Student: The target is a histidine kinase from Leucobacter.

Target sequence: MSTARSVSGELILAVADQDAAKIHTLLHEIATGHLNATTVILELAAACAGLAELARGEGWRDQMNLAILATQVDSQLDDTIRSEGME

Starting binder: NHLTKEERKMELKLIAILVLAPVAAALPKMIRGDSLESIEKLGKAAKSLSKEAEEIVEEADDPTEEDKEIVSFIRIMKNWLMIPIEDLKN

The predicted pose of the binder on its target:
Amino acid sequence: MSTARSVSGELILAVADQDAAKIHTLLHEIATGHLNATTVILELAAACAGLAELARGEGWRDQMNLAILATQVDSQLDDTIRSEGME
Amino acid sequence: NHLTKEERKMELKLIAILVLAPVAAALPKMIRGDSLESIEKLGKAAKSLSKEAEEIVEEADDPTEEDKEIVSFIRIMKNWLMIPIEDLKN
Repeated sequence: MSTARSVSGELILAVADQDAAKIHTLLHEIATGHLNATTVILELAAACAGLAELARGEGWRDQMNLAILATQVDSQLDDTIRSEGME
Repeated sequence: NHLTKEERKMELKLIAILVLAPVAAALPKMIRGDSLESIEKLGKAAKSLSKEAEEIVEEADDPTEEDKEIVSFIRIMKNWLMIPIEDLKN
């Protein structure tokens, strides 16, 4: 019986190893409802935060805030392009 | 094909998972100093998946607030991965 925590770890490893067959198998378990997708998302997000702390120290929070700002800018650019493209 | 609300929500969650896993995998590679090519490949996949998620919601007849929240999360995580990749490329 797989858990969301173990599947999240296996997904990270499979991605790092470029193991497409393993990725497909793990995604199938989520898609069929064997594992809750939201719980897997939460486990992966927690893993990212822990790894970011190790990799970048306390600066990872500033980088996350920059990513949030960049996402807001991307939304503004999308709106501008759509408005200009409609002419 | 036409997606039900349930199918759309699952598809968006699977895309979120497929973006998060490469983000998590990229962090040790940056510590180890692995090749920029290997890290950039993860970024391109995340960018493509983020665009796919945006299109799914844009094409939906009745997108929910949860759909929009999942797409926003995917975009944030994609940008979080892409910013350091762009810094490494100079």

Tutor: All the structures and outcomes here are computed predictions, and none has been tested by experiment.

Student: What does I31V do? The binder's I31, in helix 1, rests against target L54 and A55.

Tutor: It scores about level with the parent, meaning the best design so far, and is not kept. Valine still reaches target A55 but loses L54, so that contact seems dispensable.

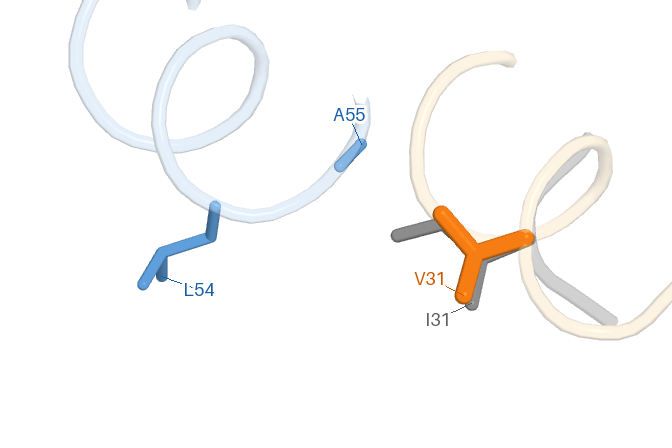
I31V beside target L54 and A55, with the old side chain in gray, the new one in orange and target residues in blue. The close-ups each come from a single predicted structure, whose polar contacts are dashed; a bond that most other predictions lack is treated as absent in the text.

Student: Next door, the binder's M30 only grazes target R56. What about M30D?

Tutor: The prediction is much the same, and the parent stays. The aspartate forms a salt bridge with target R56, while binder I17 and W80 lose some packing, which may offset the new charge pair.

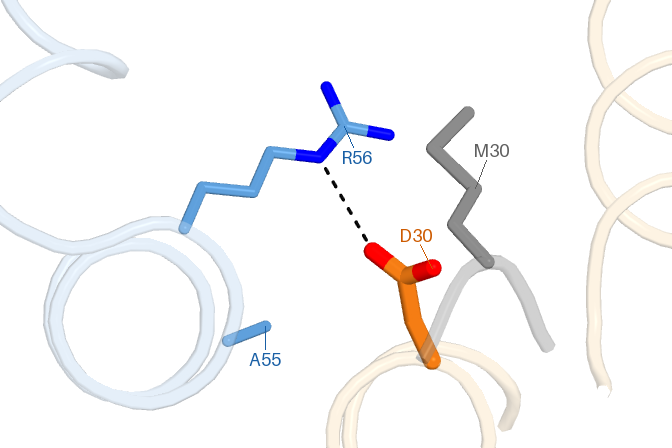
M30D with target A55 and R56.

Student: In binder helix 3, M77 brushes target C48 and M64. How does M77Y fare?

Tutor: It comes out even and is set aside. The tyrosine settles against target M64, and the backbone at binder R75 and I76 gains hydrogen bonds to target T71. Added contacts alone do not guarantee a better design.

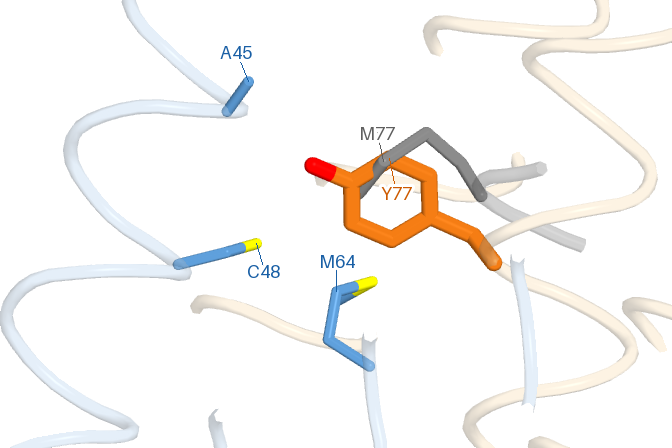
M77Y with target A45, C48 and M64.

Student: Further along that helix, P84 lies against target R56. What happens with P84L?

Tutor: This variant scores above the parent and replaces it. Leucine keeps the contact with target R56, binder D87 gains a salt bridge to that arginine, and binder I83 reaches target Q63, although binder W80 loses target W60 and A67. Proline cannot donate a backbone hydrogen bond, so removing it plausibly lets this part of the helix present its side chains better.

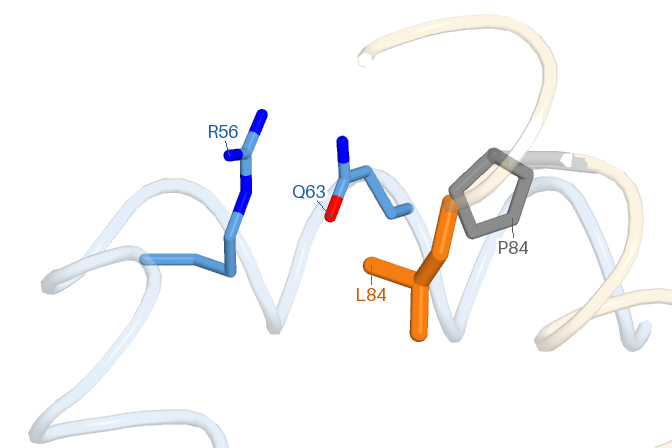
P84L with target R56 and Q63.

Student: The binder's W80 now sits among target C48, A52, Q63 and M64. What does W80F give?

Tutor: It comes out ahead in the prediction, so the parent now carries both P84L and W80F. Phenylalanine holds target A52, Q63 and M64, while binder M77 takes up target C48. In helix 1, binder I17 and L20 gain target A37 and A45 respectively, though a little packing is lost elsewhere. The smaller ring may let the helices seat more comfortably.

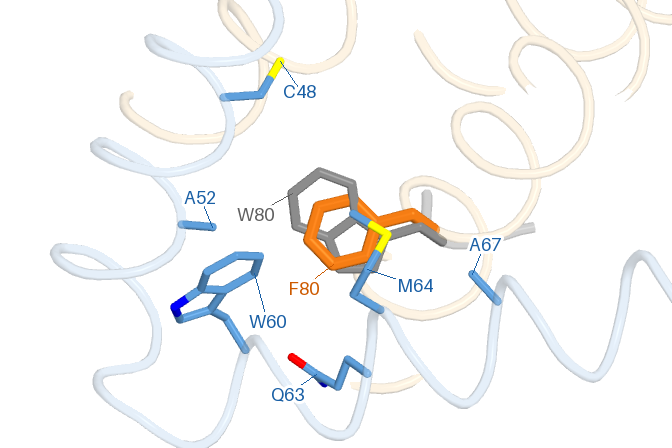
W80F with target C48, A52, W60, Q63, M64 and A67.

Student: And S72R? That serine in binder helix 3 is just within reach of target T71.

Tutor: It scores on a par with the parent, which is retained. Despite its length and charge, the arginine also makes only glancing contact with target T71.

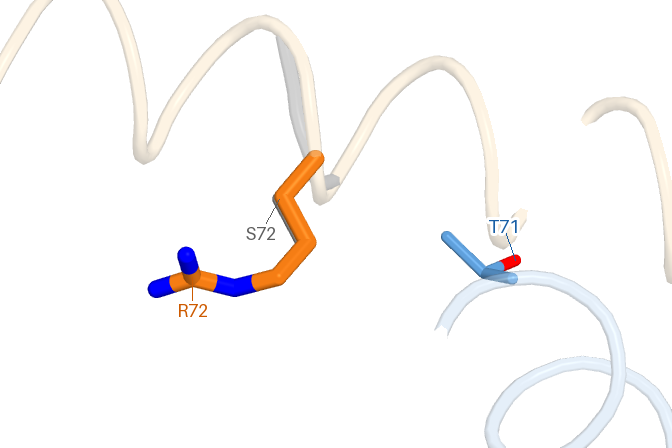
S72R with target T71.

Student: Suppose A24H and I83M come together. Binder A24, in helix 1, touches target I12, and binder I83 covers target Q63, L66 and A67.

Tutor: The pair scores far below the parent and is dropped. Histidine contacts target I12, L44, A47 and C48, with hydrogen bonds to the backbone of L44 and C48, while methionine loses target Q63. Binder L20, P22 and A25 all lose contacts, which suggests that the bulky histidine displaces helix 1, but this variant cannot separate the two changes.

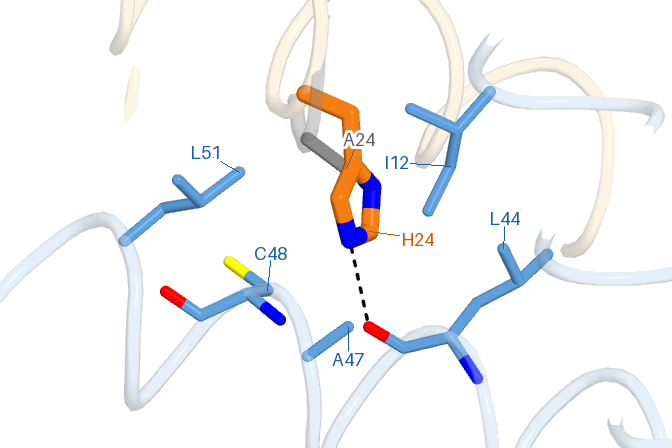
A24H with target I12, L44, A47, C48 and L51.

Student: In binder helix 3, R75 has a hydrogen bond to target S75 and a salt bridge with target D78. What follows from R75N?

Tutor: The result is roughly a tie, and the parent stands. Asparagine gives up both interactions and merely skims target T71. The salt bridge apparently contributes little, perhaps because water competes for those charges.

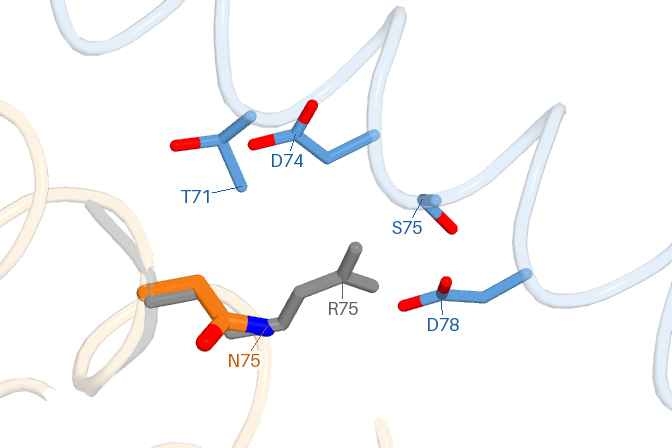
R75N with target T71, D74, S75 and D78.

Student: What about K9T, at a position in binder helix 1 with no lasting target contact?

Tutor: It scores about the same and is not carried forward. Threonine does not engage the target either, which probably explains the indifference.

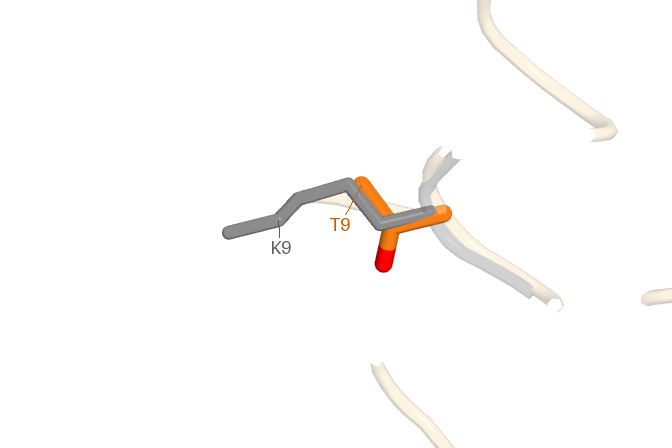
K9T, with no target residue near enough to be drawn.

Student: How do L18F and F80M do together? Binder L18, in helix 1, leans on target L27, and binder F80 meets target A52, Q63 and M64.

Tutor: This variant comes out far behind in the prediction, and neither change is kept. The new phenylalanine reaches target I23 as well as L27, and binder L14 and K29 gain contacts. Meanwhile the methionine lets go of target A52, and binder L20 loses target A45. A flexible chain may fill the site at binder position 80 less well than a flat ring, or the added bulk at 18 may shift helix 1. Either or both could be responsible.

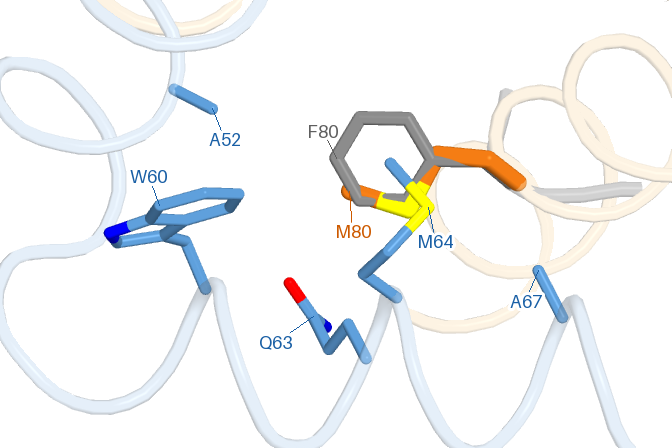
F80M with target A52, W60, Q63, M64 and A67.

Student: The binder's D34 lies in a loop and has no consistent partner on the target. How does D34E do?

Tutor: It comes out neither ahead nor behind, so aspartate stays. Glutamate carries the same charge on a longer arm and still finds no partner.

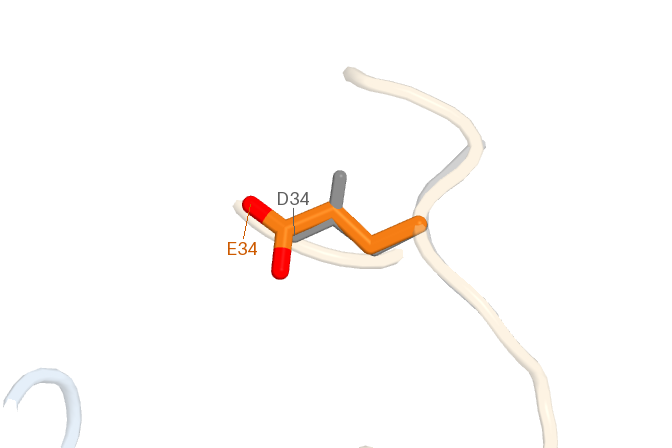
D34E, with no target residue close enough to appear.

Student: Back in binder helix 1, A25 sits against target V15 and A16. What comes of A25V?

Tutor: The variant scores level with the parent and is left aside. Valine adds target I12 to those contacts, but binder P22 loses target V15, binder M77 loses target C48, and binder D87 loses a hydrogen bond to target Q63. There seems to be room for a slightly larger side chain here, with no net benefit.

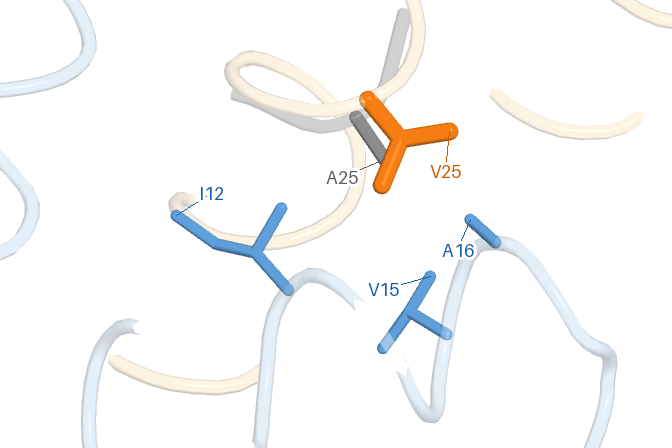
A25V with target I12, V15 and A16.

Student: What if F73V is combined with I83N? Both are in binder helix 3, where F73 touches target I41 and I83 spans target Q63, L66 and A67.

Tutor: Together they score below the parent, which stays. Valine has no lasting contact with the target, and asparagine only grazes the isoleucine's former partners, although binder L84 picks up target Q63. Each change removes hydrophobic packing, a likely reason for the decline, but how much each costs is unknown.

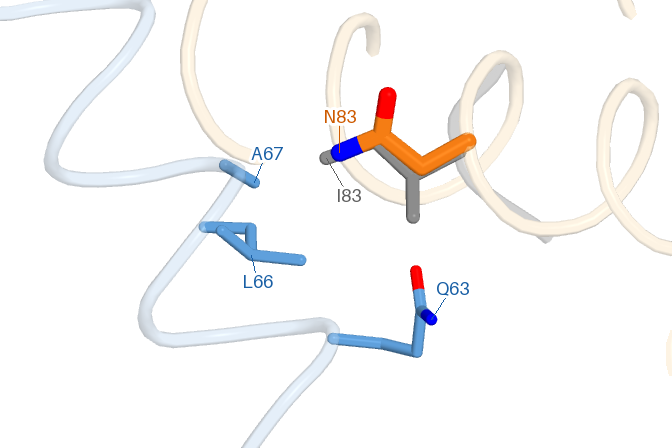
I83N with target Q63, L66 and A67.

Student: And I83H by itself, replacing the same isoleucine over target Q63, L66 and A67?

Tutor: That comes out about even, and the parent keeps isoleucine. Histidine holds on to target L66 and A67, while binder L84 takes over target Q63. The position evidently tolerates some polarity, perhaps because the ring still offers a surface to pack against.

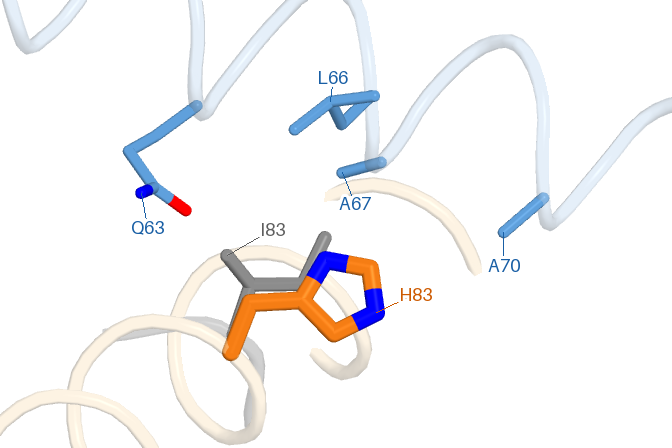
I83H with target Q63, L66, A67 and A70.

Student: In binder helix 2, K41 makes no regular contact with the target. What does K41P do?

Tutor: The prediction hardly moves, and the change is not adopted. Proline does not engage the target either, and binder L20 loses target A45. Proline often disturbs a helix, and the contacts do not show why it is tolerated here.

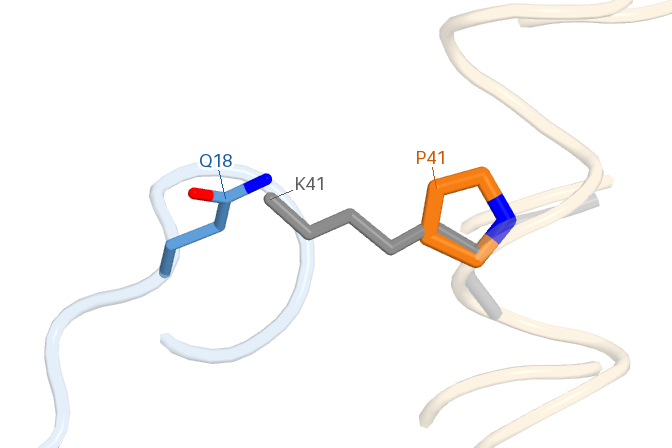
K41P with target Q18.

Student: The binder's N79, in helix 3, rests on target A67 and has a hydrogen bond to target T71. How about N79R?

Tutor: It scores much like the parent, so asparagine remains. Arginine lies along target A67 and A70 and trades the hydrogen bond for a salt bridge with target D74. Binder K29 gains target A16, while binder L20 and F73 lose packing. The gains and losses may simply cancel.

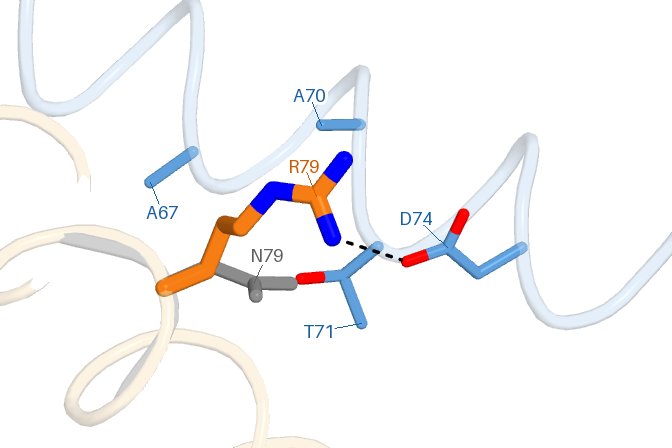
N79R with target A67, A70, T71 and D74.

Student: What does A24I give on its own? The binder's alanine there touches only target I12.

Tutor: It comes out behind in the prediction and is discarded. Isoleucine reaches target L44 and C48 as well as I12, yet binder M10, L20 and P22 lose target A37, A45 and V15 respectively. Helix 1 also loses contacts in the variant with histidine here, so a large side chain at this position probably props the helix away from the target.

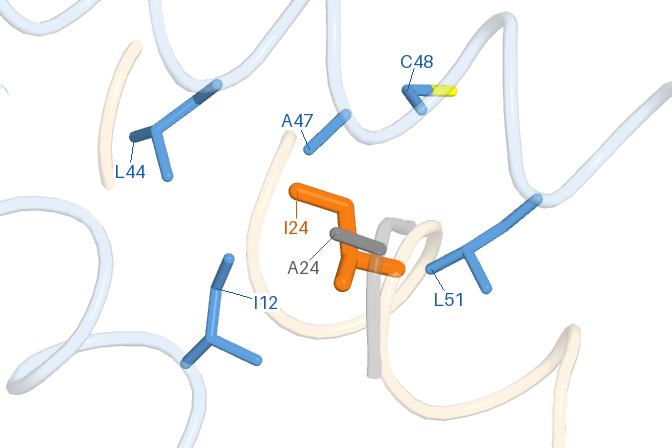
A24I with target I12, L44, A47, C48 and L51.

Student: Consider L18V with I83L. In the parent, binder L18 meets target L27, and binder I83 meets target Q63, L66 and A67.

Tutor: The combination scores below the parent and is not kept. Valine still touches target L27, and leucine keeps target L66 and A67 but not Q63. Binder D87 also loses its hydrogen bond to target Q63, and binder L20 loses target A45. Similar losses occur in variants that tie, so the contacts do not really explain this result. Side-chain shape may matter at either position.

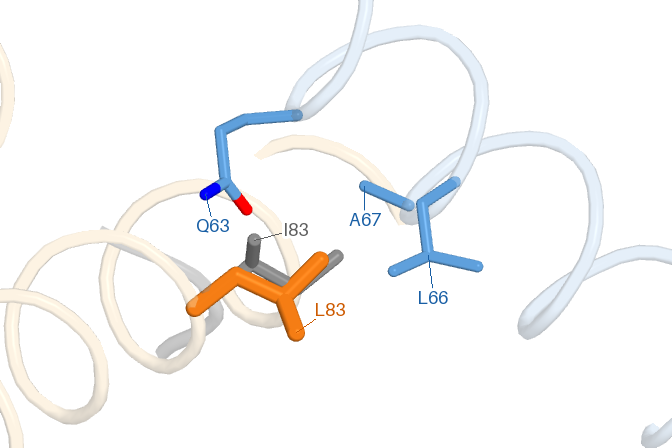
I83L with target Q63, L66 and A67.

Student: What about P22I together with S72R? Binder P22, in helix 1, lies against target V15, and binder S72 just brushes target T71.

Tutor: This variant scores above the parent, and both changes are carried forward. Isoleucine only grazes target V15, and arginine skims target T71 and Q72. Binder A16 and F73 lose target I41, and binder M77 loses target C48, so the contacts offer no clear explanation. Since S72R alone ties with the same parent, the gain seems to need P22I, either by itself or with the arginine. Replacing the proline may give helix 1 a more regular backbone.

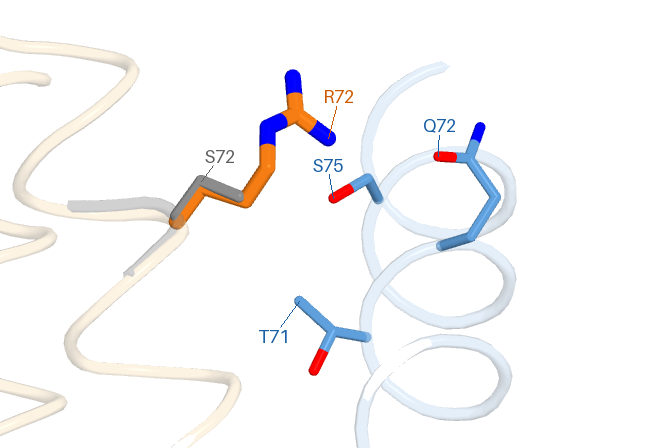
S72R with target T71, Q72 and S75.

Student: Which design is best overall?

Tutor: That last variant, which carries P22I, S72R, W80F and P84L. It scores far above the starting binder, and its interface is predicted with confidence.

Final binder: NHLTKEERKMELKLIAILVLAIVAAALPKMIRGDSLESIEKLGKAAKSLSKEAEEIVEEADDPTEEDKEIVRFIRIMKNFLMILIEDLKN

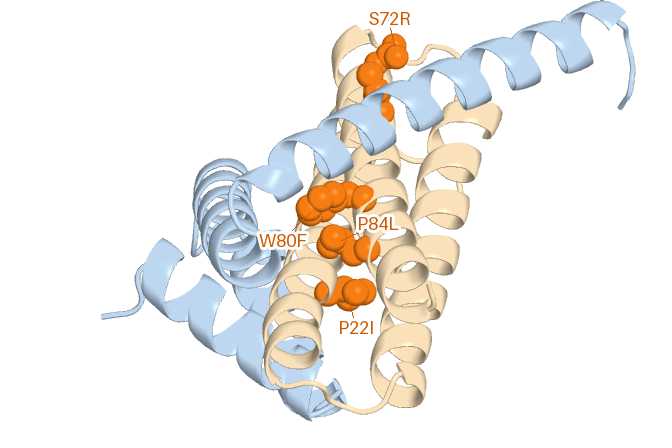
The final complex, with the target in pale blue, the binder in pale orange and the side chains that differ from the start as orange spheres.

Student: So what does this target want from a binder?

Tutor: The predictions favor a mostly hydrophobic face built from two helices. In binder helix 1, M10, L14, I17, L18 and L20 cover the target surface around L27, I30, A37, I41 and L44, while binder V23 and L27 lie over the patch formed by target C48, L51 and A52. Small side chains at binder positions 21, 24 and 25 face target L11, I12, V15 and A16. Valine is tolerated at binder position 25, but alanine is favored at 24.

In binder helix 3, the predictions prefer phenylalanine to tryptophan at position 80, against target A52, Q63 and M64. Binder I76 and M77 extend the nonpolar face. At binder position 83, isoleucine and histidine serve about equally over target L66 and A67, and leucine is favored over proline at 84, beside target R56, which pairs with binder D87. Two of the improvements replace a proline in an interface helix, though one of them comes with a second change.

The clearest thing to avoid is bulk at binder position 24. Changing binder L18, putting methionine at 80, or stripping hydrophobic surface from 73 and 83 also looks risky, as do methionine and leucine at 83, although all that evidence comes from paired changes. Swaps that make or break a salt bridge at binder positions 30, 75 and 79 do little, as do changes away from the interface. The predictions seem to favor side chains that let both helices sit well over those that merely add contacts.